# Nanobody design against a bacterial nucleotidyltransferase

Target, a bacterial nucleotidyltransferase or possibly one domain of it: MKPIHTEEVQRILILLQLDAQRLMERIKKREKEYLHRFNISRTRSHFKDIFANRYEEISISTLKNISEEVIISADNFYTQADNLHWYFKQTEDMGVAAEDYCAKTICDIQAAYNTLTAFLRAEITGETE

Starting nanobody, numbered sequentially along the chain: QVQLVESGGGSAQPGGSLRLSCAVSGSNLNSQLIGWFRQAPGKQRELVARIRKSRRTANYADSVKGRFTISRDNGWNTVYLQSNSLKPEDSAVYYCNVYKLNLREMSVYEYWGQGTQVTVSS

The predicted pose of the binder on its target:
Amino acid sequence: MKPIHTEEVQRILILLQLDAQRLMERIKKREKEYLHRFNISRTRSHFKDIFANRYEEISISTLKNISEEVIISADNFYTQADNLHWYFKQTEDMGVAAEDYCAKTICDIQAAYNTLTAFLRAEITGETE
Amino acid sequence: QVQLVESGGGSAQPGGSLRLSCAVSGSNLNSQLIGWFRQAPGKQRELVARIRKSRRTANYADSVKGRFTISRDNGWNTVYLQSNSLKPEDSAVYYCNVYKLNLREMSVYEYWGQGTQVTVSS
């Protein structure tokens, strides 16, 4: 009655919020540890687990009843997270410049996450005026 | 370029009313989510009410449901918060917040106003 979506769409929105939240938490929790492990052991294997997400599993047919603002904000968030992941896969030198890039990029990812969360919560819990 | 100007704040007695306004200028064609946040001294900024242009829906904090009403003009140039049955706990700086979409760029922008003080005497 108050939800403006089918039960299936509502579940997808909730799962997207949880996936985004867990990805953001992993990125922030492990920020300095990421760089520390790489600088000491020169290993990148831990990045795959940190940046794992389920967003890429969502089909376009599933998204057809989800609002444009959620789709765009989700794309922005996950693209920026993926860009940070790609940076770590390609960068040979993880010194001070990498720390500065990581800090700035995580701030941008946090801003994109906050925007996605605002639209997701509005769509999940919004009631007609 | 985009500017948010809050007005309508001030002092009220308990049980009184204030009507807050947020004028959005510069570009308001893609304003998709417009809302009010508030921050009391020593507390975190919290959502009060939000209105969404897509599907014309609104959300309210539990603490203000039934007392506060968010609305807008027909052109989405101004958003209002009608704040009734005011309590001392409602005293805070109230901020207008807007998210705008640019569909050509596939991007989202966030803007904040400077804030307007609401003081409800105890």
């Amino acid at each position: 009655m108050k939800p403006i979506h089918t039960e299936e769409v509502q579940r997808i929105l909730i799962l997207l919020q949880l996936d985004a939240q867990r990805l953001m938490e992993r990125i922030k929790k492990r920020e300095k540890e990421y760089l520390h492990r790489f600088n000491i052991s020169r290993t990148r294997s831990h990045f795959k687990d940190i940046f794992a997400n389920r967003y890429e599993e969502i089909s376009i047919s599933t998204l057809k009843n989800i609002s444009e603002e959620v789709i765009i904000s989700a794309d922005n968030f996950y693209t920026q997270a993926d860009n940070l992941h790609w940076y770590f896969k390609q960068t040979e030198d993880m010194g001070v410049a990498a720390e500065d890039y990581c800090a700035k990029t995580i701030c941008d990812i946090q801003a994109a996450y906050n925007t996605l969360t605002a639209f997701l919560r509005a769509e999940i819990t919004g009631e007609t005026e | 370029q985009v500017q948010l100007v809050e007005s309508g704040g001030g002092s009220a007695q308990p049980g009184g009313s204030l009507r807050l306004s947020c004028a959005v200028s510069g570009s308001n064609l893609n304003s998709q989510l417009i809302g009010w946040f508030r921050q009391a001294p020593g507390k975190q900024r919290e959502l009060v009410a939000r209105i969404r242009k897509s599907r014309r829906t609104a959300n309210y904090a539990d603490s203000v449901k039934g007392r506060f009403t968010i609305s807008r003009d027909n052109g989405w140039n101004t958003v209002y918060l009608q704040s009734n049955s005011l309590k001392p706990e409602d005293s805070a700086v109230y901020y207008c917040n807007v998210y705008k979409l640019n569909l050509r760029e596939m991007s989202v922008y966030e803007y904040w106003g400077q804030g307007t003080q609401v003081t409800v005497s105890s």

All structures and outcomes here were predicted by computer, and none was checked by experiment.

## CDR2 and the target's C-terminal tail

The first design was A58->H in CDR2, and the predicted change in binding was a large increase. The binder's A58 had made a backbone-to-backbone hydrogen bond with target E127. Histidine kept that bond and also rested against target E129, so the ring probably added contact where a methyl group could not reach. Elsewhere, binder Q32 met target E69 and binder R50 eased off target A118. This became the running best.

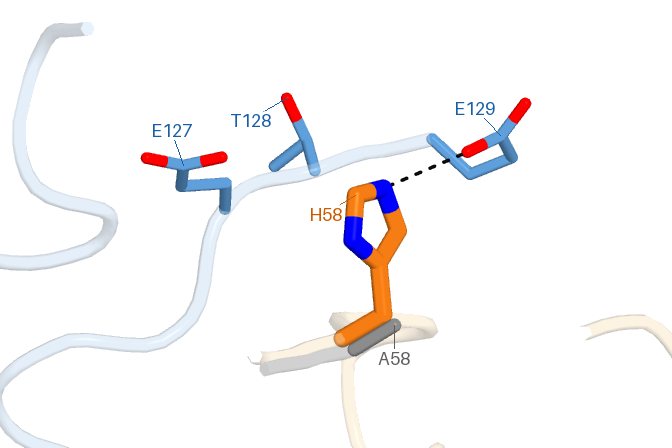
A58->H, with the old side chain in gray, the new one in orange and target E127, T128 and E129 in blue. Each close-up shows one of several predicted models, with close polar atoms joined by dashes; only those that persist from model to model count as bonds in the text.

After T57->S, next door, the binder was predicted to bind more loosely. Threonine had nestled against target I4, G126, E127 and T128, while serine reached only I4 and G126. The backbone hydrogen bond from binder R56 to target E129 also went. Threonine's extra methyl seemed to help seat the tail, and T57 stayed.

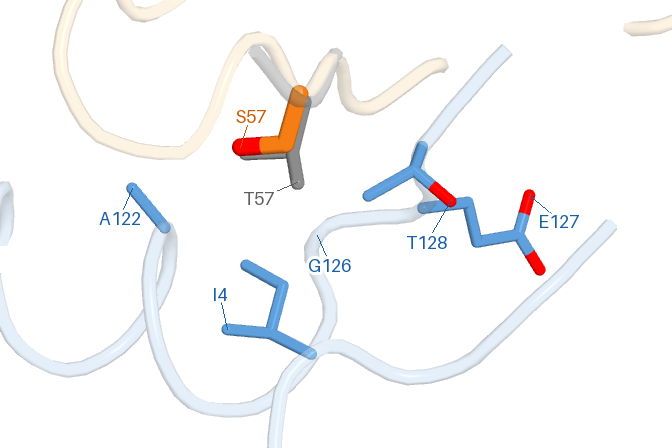
T57->S beside target I4, A122, G126, E127 and T128.

## CDR1, CDR3 and the target's helices

Against the running best, L33->F in CDR1 with R56->P in CDR2 was computed to be far worse. Binder L33 had sat on a hydrophobic patch formed by target A118, F119 and A122, and the R56 backbone had bonded to target E129. The variant could not be placed reliably on the target. Phenylalanine may have crowded the patch, or proline, which lacks an amide hydrogen, may have disturbed the loop. Both were dropped.

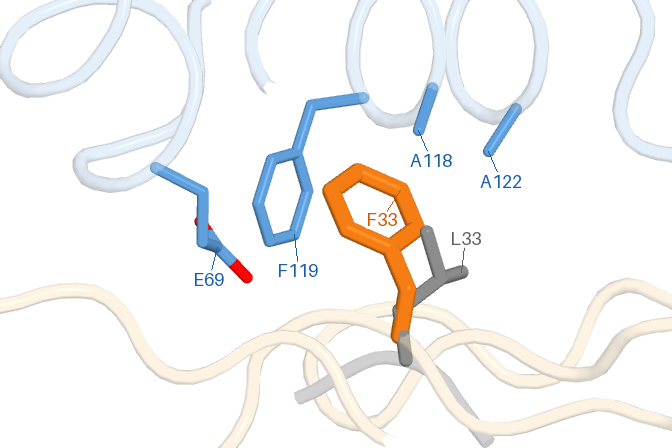
L33->F laid onto the earlier design's pose, near target E69, A118, F119 and A122.

For R56->D with the CDR3 swap L103->Y, the predicted change was a large decrease in binding. Binder R56 had held target E129 through its backbone, and binder L103 had leaned on target E68. No dependable complex emerged. An aspartate near the acidic tail could have been repelled, but the tyrosine's part could not be separated out, and neither was kept.

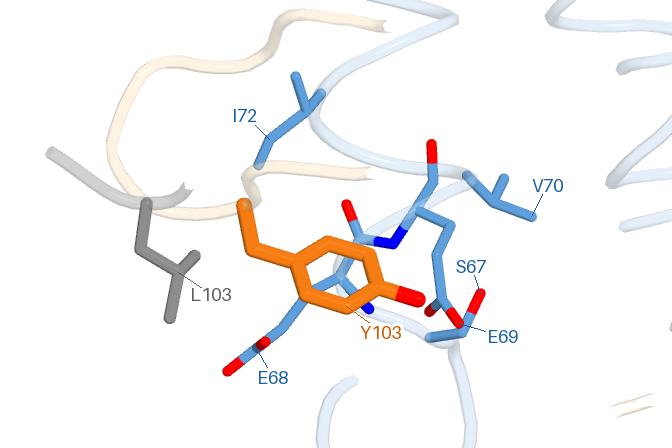
L103->Y laid onto the earlier design's pose, near target S67, E68, E69, V70 and I72.

With L33->S, the binder was expected to hold less tightly. Serine made no lasting contact where leucine had covered target A118, F119 and A122. Binder Q32 also lost target F119, and binder Y99 lost target A118. New hydrogen bonds from binder Q32 and S54 to target E69 apparently did not make up for uncovering the patch, so leucine stayed.

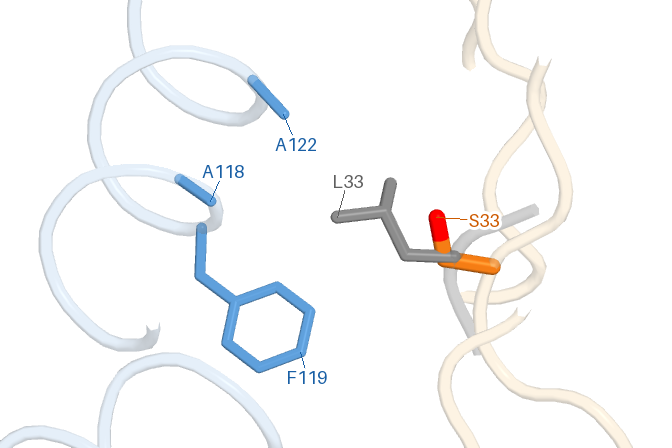
L33->S facing target A118, F119 and A122.

The pair T57->I and L101->Y came out far worse than the running best in the prediction. Binder T57 had fitted between target I4 and the tail, and L101 in CDR3 had made a hydrophobic contact with target I72. Both replacements were bulkier, but with no trustworthy pose, this design could not show which one mattered. It was set aside.

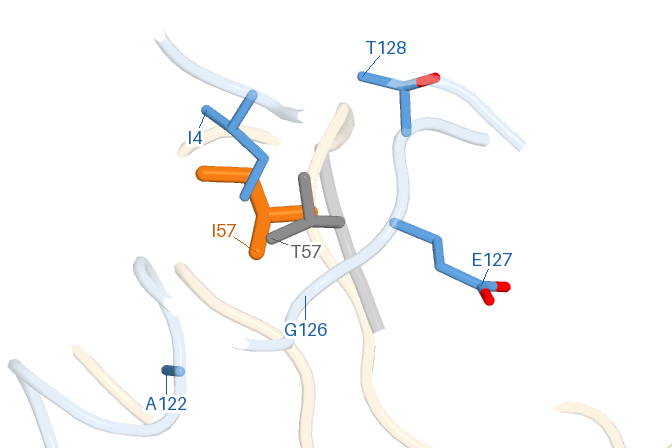
T57->I among target I4, A122, G126, E127 and T128.

The modelled effect of S107->L in CDR3 was a steep fall in binding. Serine had only grazed target I72 and N76, yet with leucine there was no convincing binding arrangement. Such faint contacts did not explain the result, though a change in the loop's shape was possible. S107 remained.

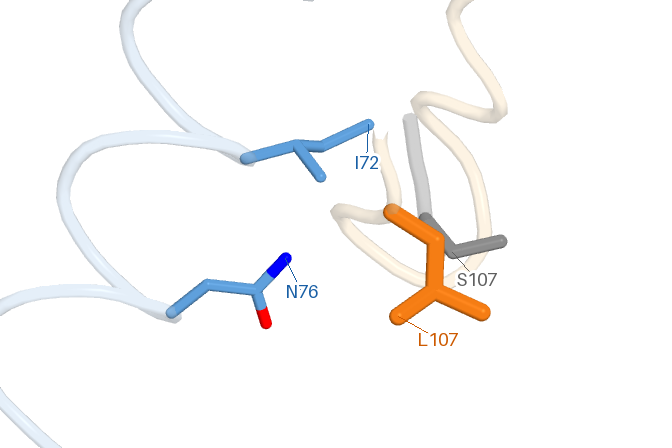
S107->L laid onto the earlier design's pose, beside target I72 and N76.

After S54->D in CDR2 and L101->H in CDR3, the binder was expected to bind far more loosely. Binder S54 had been just within reach of target E69, and binder L101 had lain against target I72. The new complex was too uncertain to read. Aspartate would have brought like charges together, and histidine would have been a more polar partner for isoleucine, so either could have hurt. Neither went forward.

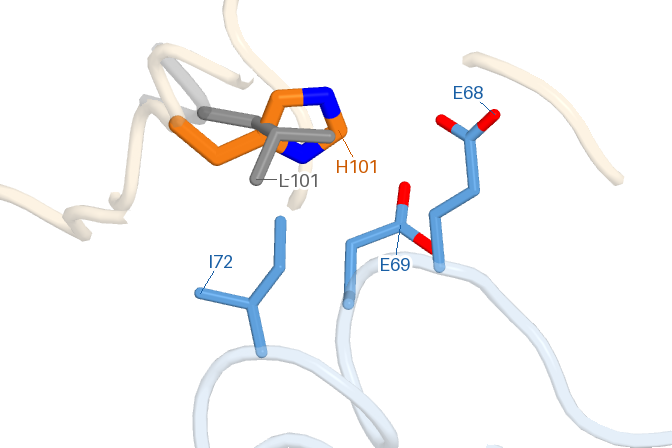
L101->H near target E68, E69 and I72.

## CDR2's arginines and the surrounding positions

Compared with the running best, R55->Q was predicted to be about equivalent. Arginine had touched target I4 and H5, hydrogen-bonded to the backbone of target N65 and formed a salt bridge with target E123. Glutamine kept only the I4 contact, while binder S54 gained a hydrogen bond to target E69. The arginine's polar contacts were perhaps worth little, as is common near solvent. With nothing gained, R55 stayed.

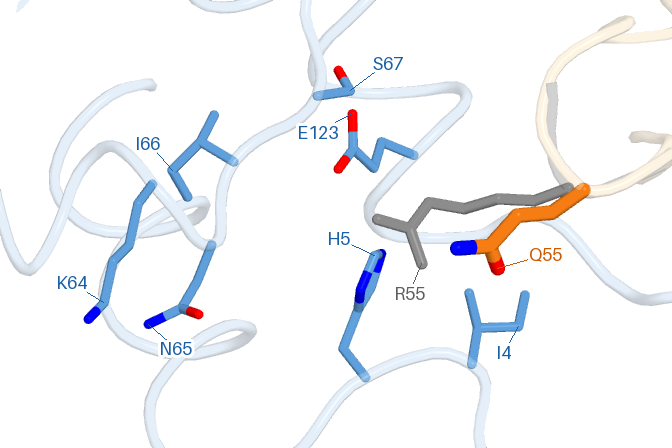
R55->Q with target I4, H5, K64, N65, I66, S67 and E123.

For R52->I, the computed change in binding was a large decrease. Arginine had hydrogen-bonded to target S67 and lain against target E123, forming a salt bridge with it. Isoleucine touched only target A122. Its shape, branched close to the backbone, may have fitted too poorly to replace what was lost, and the swap was dropped.

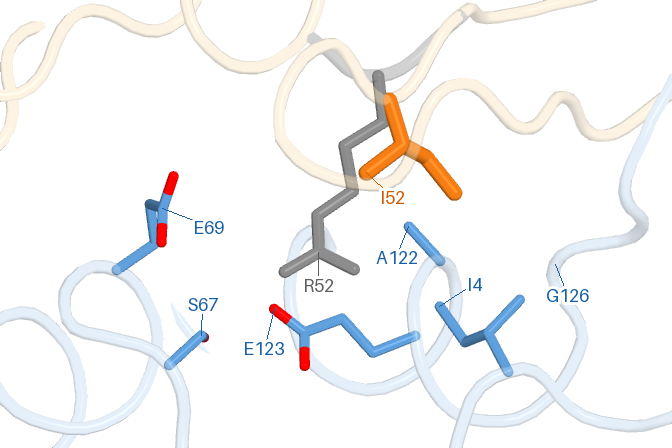
R52->I with target I4, S67, E69, A122, E123 and G126.

After R50->Y and H58->R, both in CDR2, the binder was predicted to hold more loosely. Tyrosine settled onto target A118, which binder R50 had only brushed. Binder R58 kept histidine's contacts and added a salt bridge to target E129, and binder L47 and N59 picked up target R121. The backbone bond from binder R56 to target E129 was lost, but the contacts, mostly gains, gave no clear explanation. The pair was not kept.

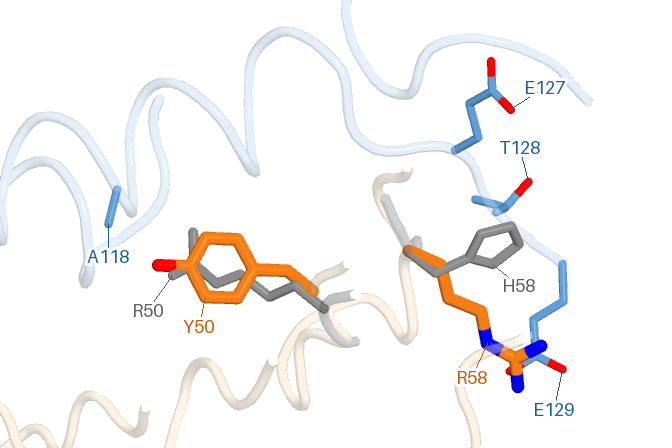
H58->R and R50->Y with target A118, E127, T128 and E129.

Q32->R in CDR1 was modelled as roughly level with the running best. Glutamine had touched target E69 and F119. Arginine kept F119 and formed salt bridges with target E68 and E69. The charges matched, but the cost of pulling them out of water may have cancelled the benefit. Q32 stayed.

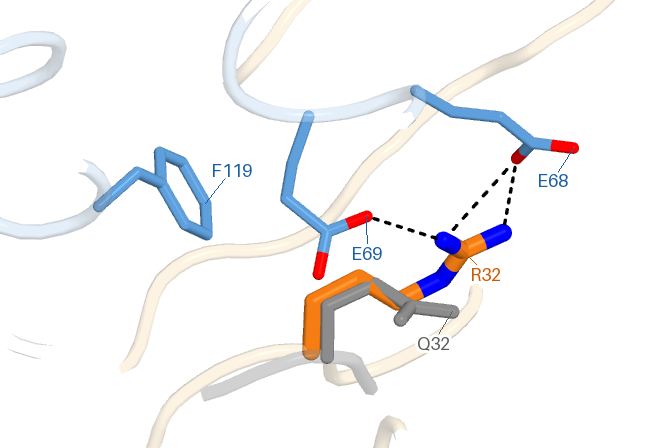
Q32->R beside target E68, E69 and F119.

The predicted change for R55->Y with T57->N was a decrease in binding. Tyrosine gave up arginine's contacts with target I4, H5, N65 and E123 and merely skimmed target T128. Asparagine hydrogen-bonded to the backbone of target A122 and kept G126, but lost threonine's hold on target I4, E127 and T128. Both positions had lost touch with I4, so either could have contributed, and both swaps were discarded.

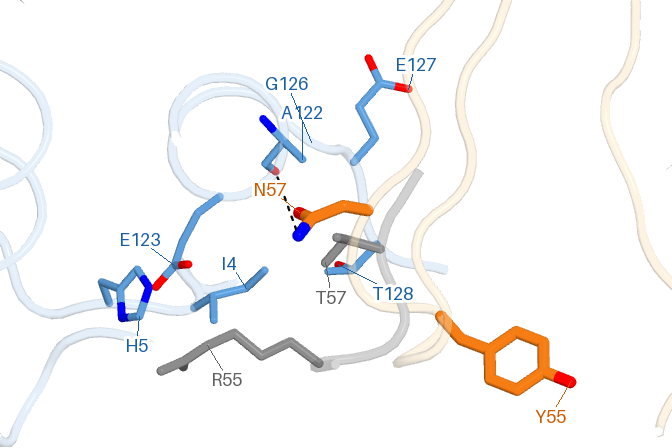
T57->N and R55->Y with target I4, H5, A122, E123, G126, E127 and T128.

After Q32->Y, the binder was expected to bind much more loosely. Glutamine had lain against target E69 and F119, whereas the tyrosine variant found no credible position on the target. Since the long but flexible arginine had been tolerated, the rigid ring was the likelier problem than length. Glutamine was retained.

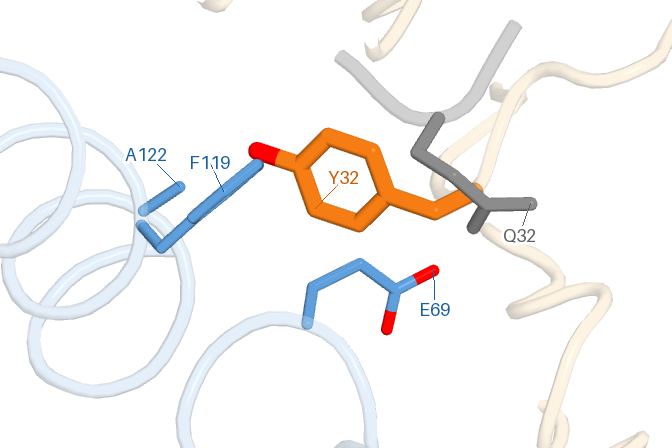
Q32->Y near target E69, F119 and A122.

On its own, T57->I was computed to be far worse than the running best. Threonine's fit against target I4 and G126 to T128 again gave way to an unreliable pose, so this swap could have accounted for the earlier result with L101->Y. Isoleucine is branched like threonine but is larger and has no hydroxyl. Together with the serine result, this suggested a site selective for both size and polarity. T57 stayed.

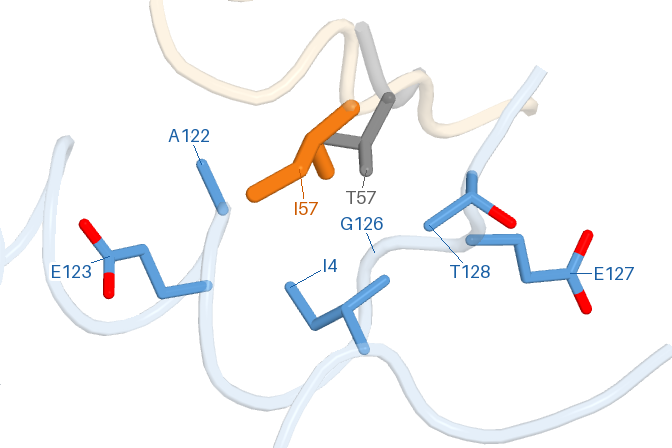
T57->I with target I4, A122, E123, G126, E127 and T128.

## The loops facing target E68, E69 and E123

For R52->N in CDR2 with L103->R in CDR3, the prediction was an increase in binding. Asparagine lost arginine's bonds to target S67 and E123 and stayed only lightly in touch with target A122 and E123. Binder R103 kept leucine's contact with target E68 and added a salt bridge to it. Binder L101 also reached target E68, and binder S54 hydrogen-bonded to target E69.

The new charge pair was a plausible contributor, though neither swap was tested alone. The salt bridge at binder position 52 was evidently dispensable here, so its loss may not have been the whole story with isoleucine. This became the running best.

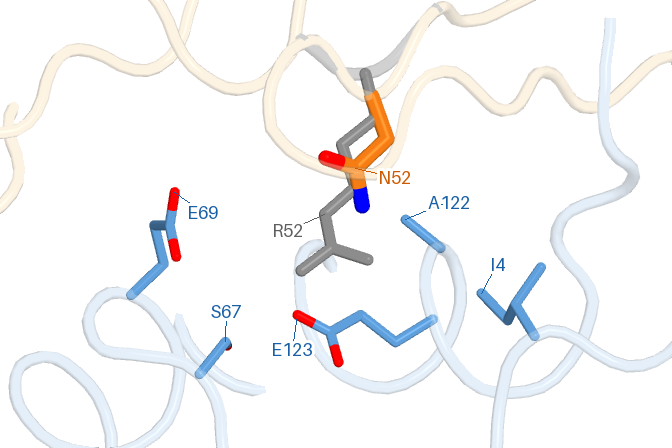
R52->N with target I4, S67, E69, A122 and E123.

After N52->L with the CDR3 swap M106->L, the binder was predicted to bind tighter. Where asparagine had hardly reached the helix, L52 lay against target F119, A122 and E123, extending the patch covered by binder L33. L106 touched target I72 less than methionine had. The contacts pointed toward position 52, without a single swap to confirm it. Leucine branches farther from the backbone than isoleucine, which may have let it fit, although the surrounding sequence also differed. Both swaps were carried forward.

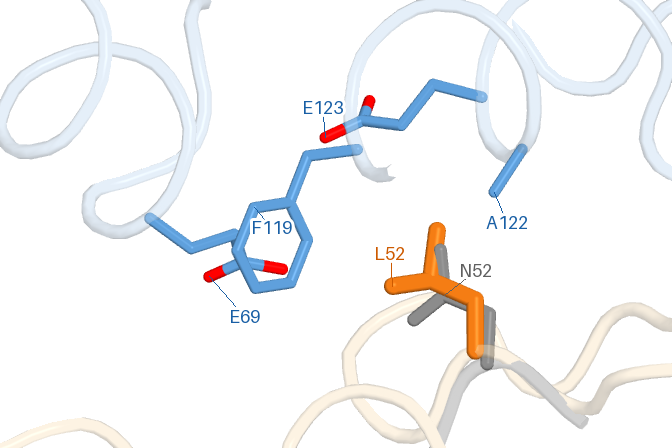
N52->L facing target E69, F119, A122 and E123.

Against the new running best, Q32->S was predicted to be about the same. Glutamine had by now been touching only target F119. Serine kept that contact and hydrogen-bonded to target E69, while binder S54 lost its own bond to E69. One polar partner seemed simply to have replaced another, and Q32 stayed.

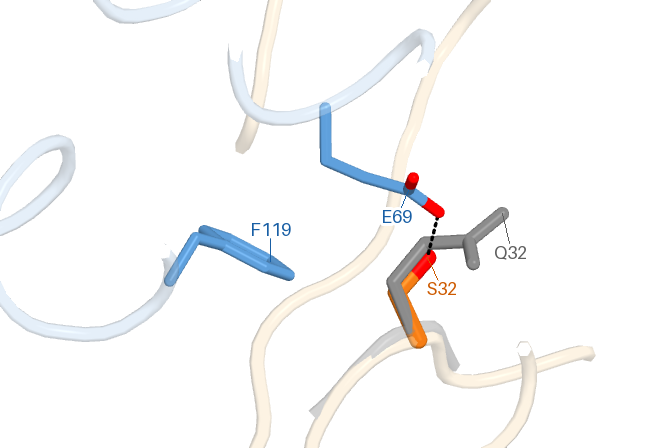
Q32->S beside target E69 and F119.

## What this target wants from a binder

The best design overall carried R52->L, A58->H, L103->R and M106->L. It was predicted to bind far better than the start, with moderate confidence in the modelled interface.

Final nanobody: QVQLVESGGGSAQPGGSLRLSCAVSGSNLNSQLIGWFRQAPGKQRELVARILKSRRTHNYADSVKGRFTISRDNGWNTVYLQSNSLKPEDSAVYYCNVYKLNRRELSVYEYWGQGTQVTVSS

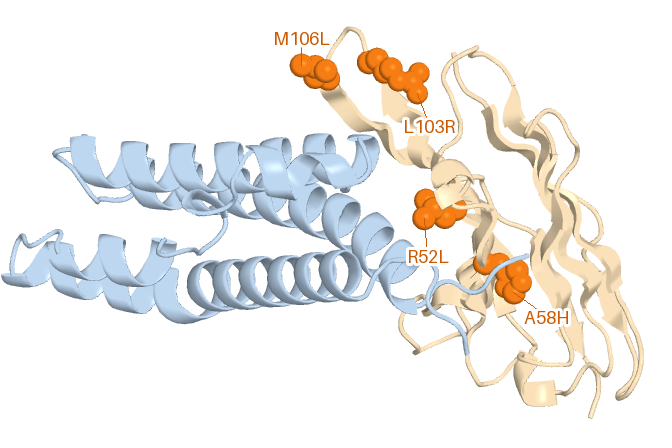
The whole final complex, with the target in pale blue, the binder in pale orange and the side chains that differ from the start as orange spheres.

The predictions favored hydrophobic cover for the helix face of target T115, A118, F119 and A122. Binder L33 and L52 supplied it along with Y99 and V108, though those last two were never varied. Serine at binder position 33 and isoleucine at 52 were disfavored.

Along the target's tail, the models preferred a close fit from CDR2. That meant threonine at binder position 57, where serine and isoleucine both did worse, and histidine at 58, bonding through its backbone to target E127 and resting on E129. Binder N59, left unchanged throughout, hydrogen-bonded to target T125.

Around target E68, E69 and I72, the favored design offered R103 for a salt bridge, S54 for a hydrogen bond and L101 for hydrophobic contact. Binder position 32 accepted glutamine, arginine or serine, and position 55 accepted arginine or glutamine.

The predictions argued against tyrosine at binder position 32 and leucine at 107. Aspartate at 54 or 56, proline at 56, phenylalanine at 33 and rings at 101 or 103 also warranted caution, though each was seen only in a pair. Extra salt bridges did not reliably improve predicted binding, and the models more consistently favored side chains whose size and shape suited their site.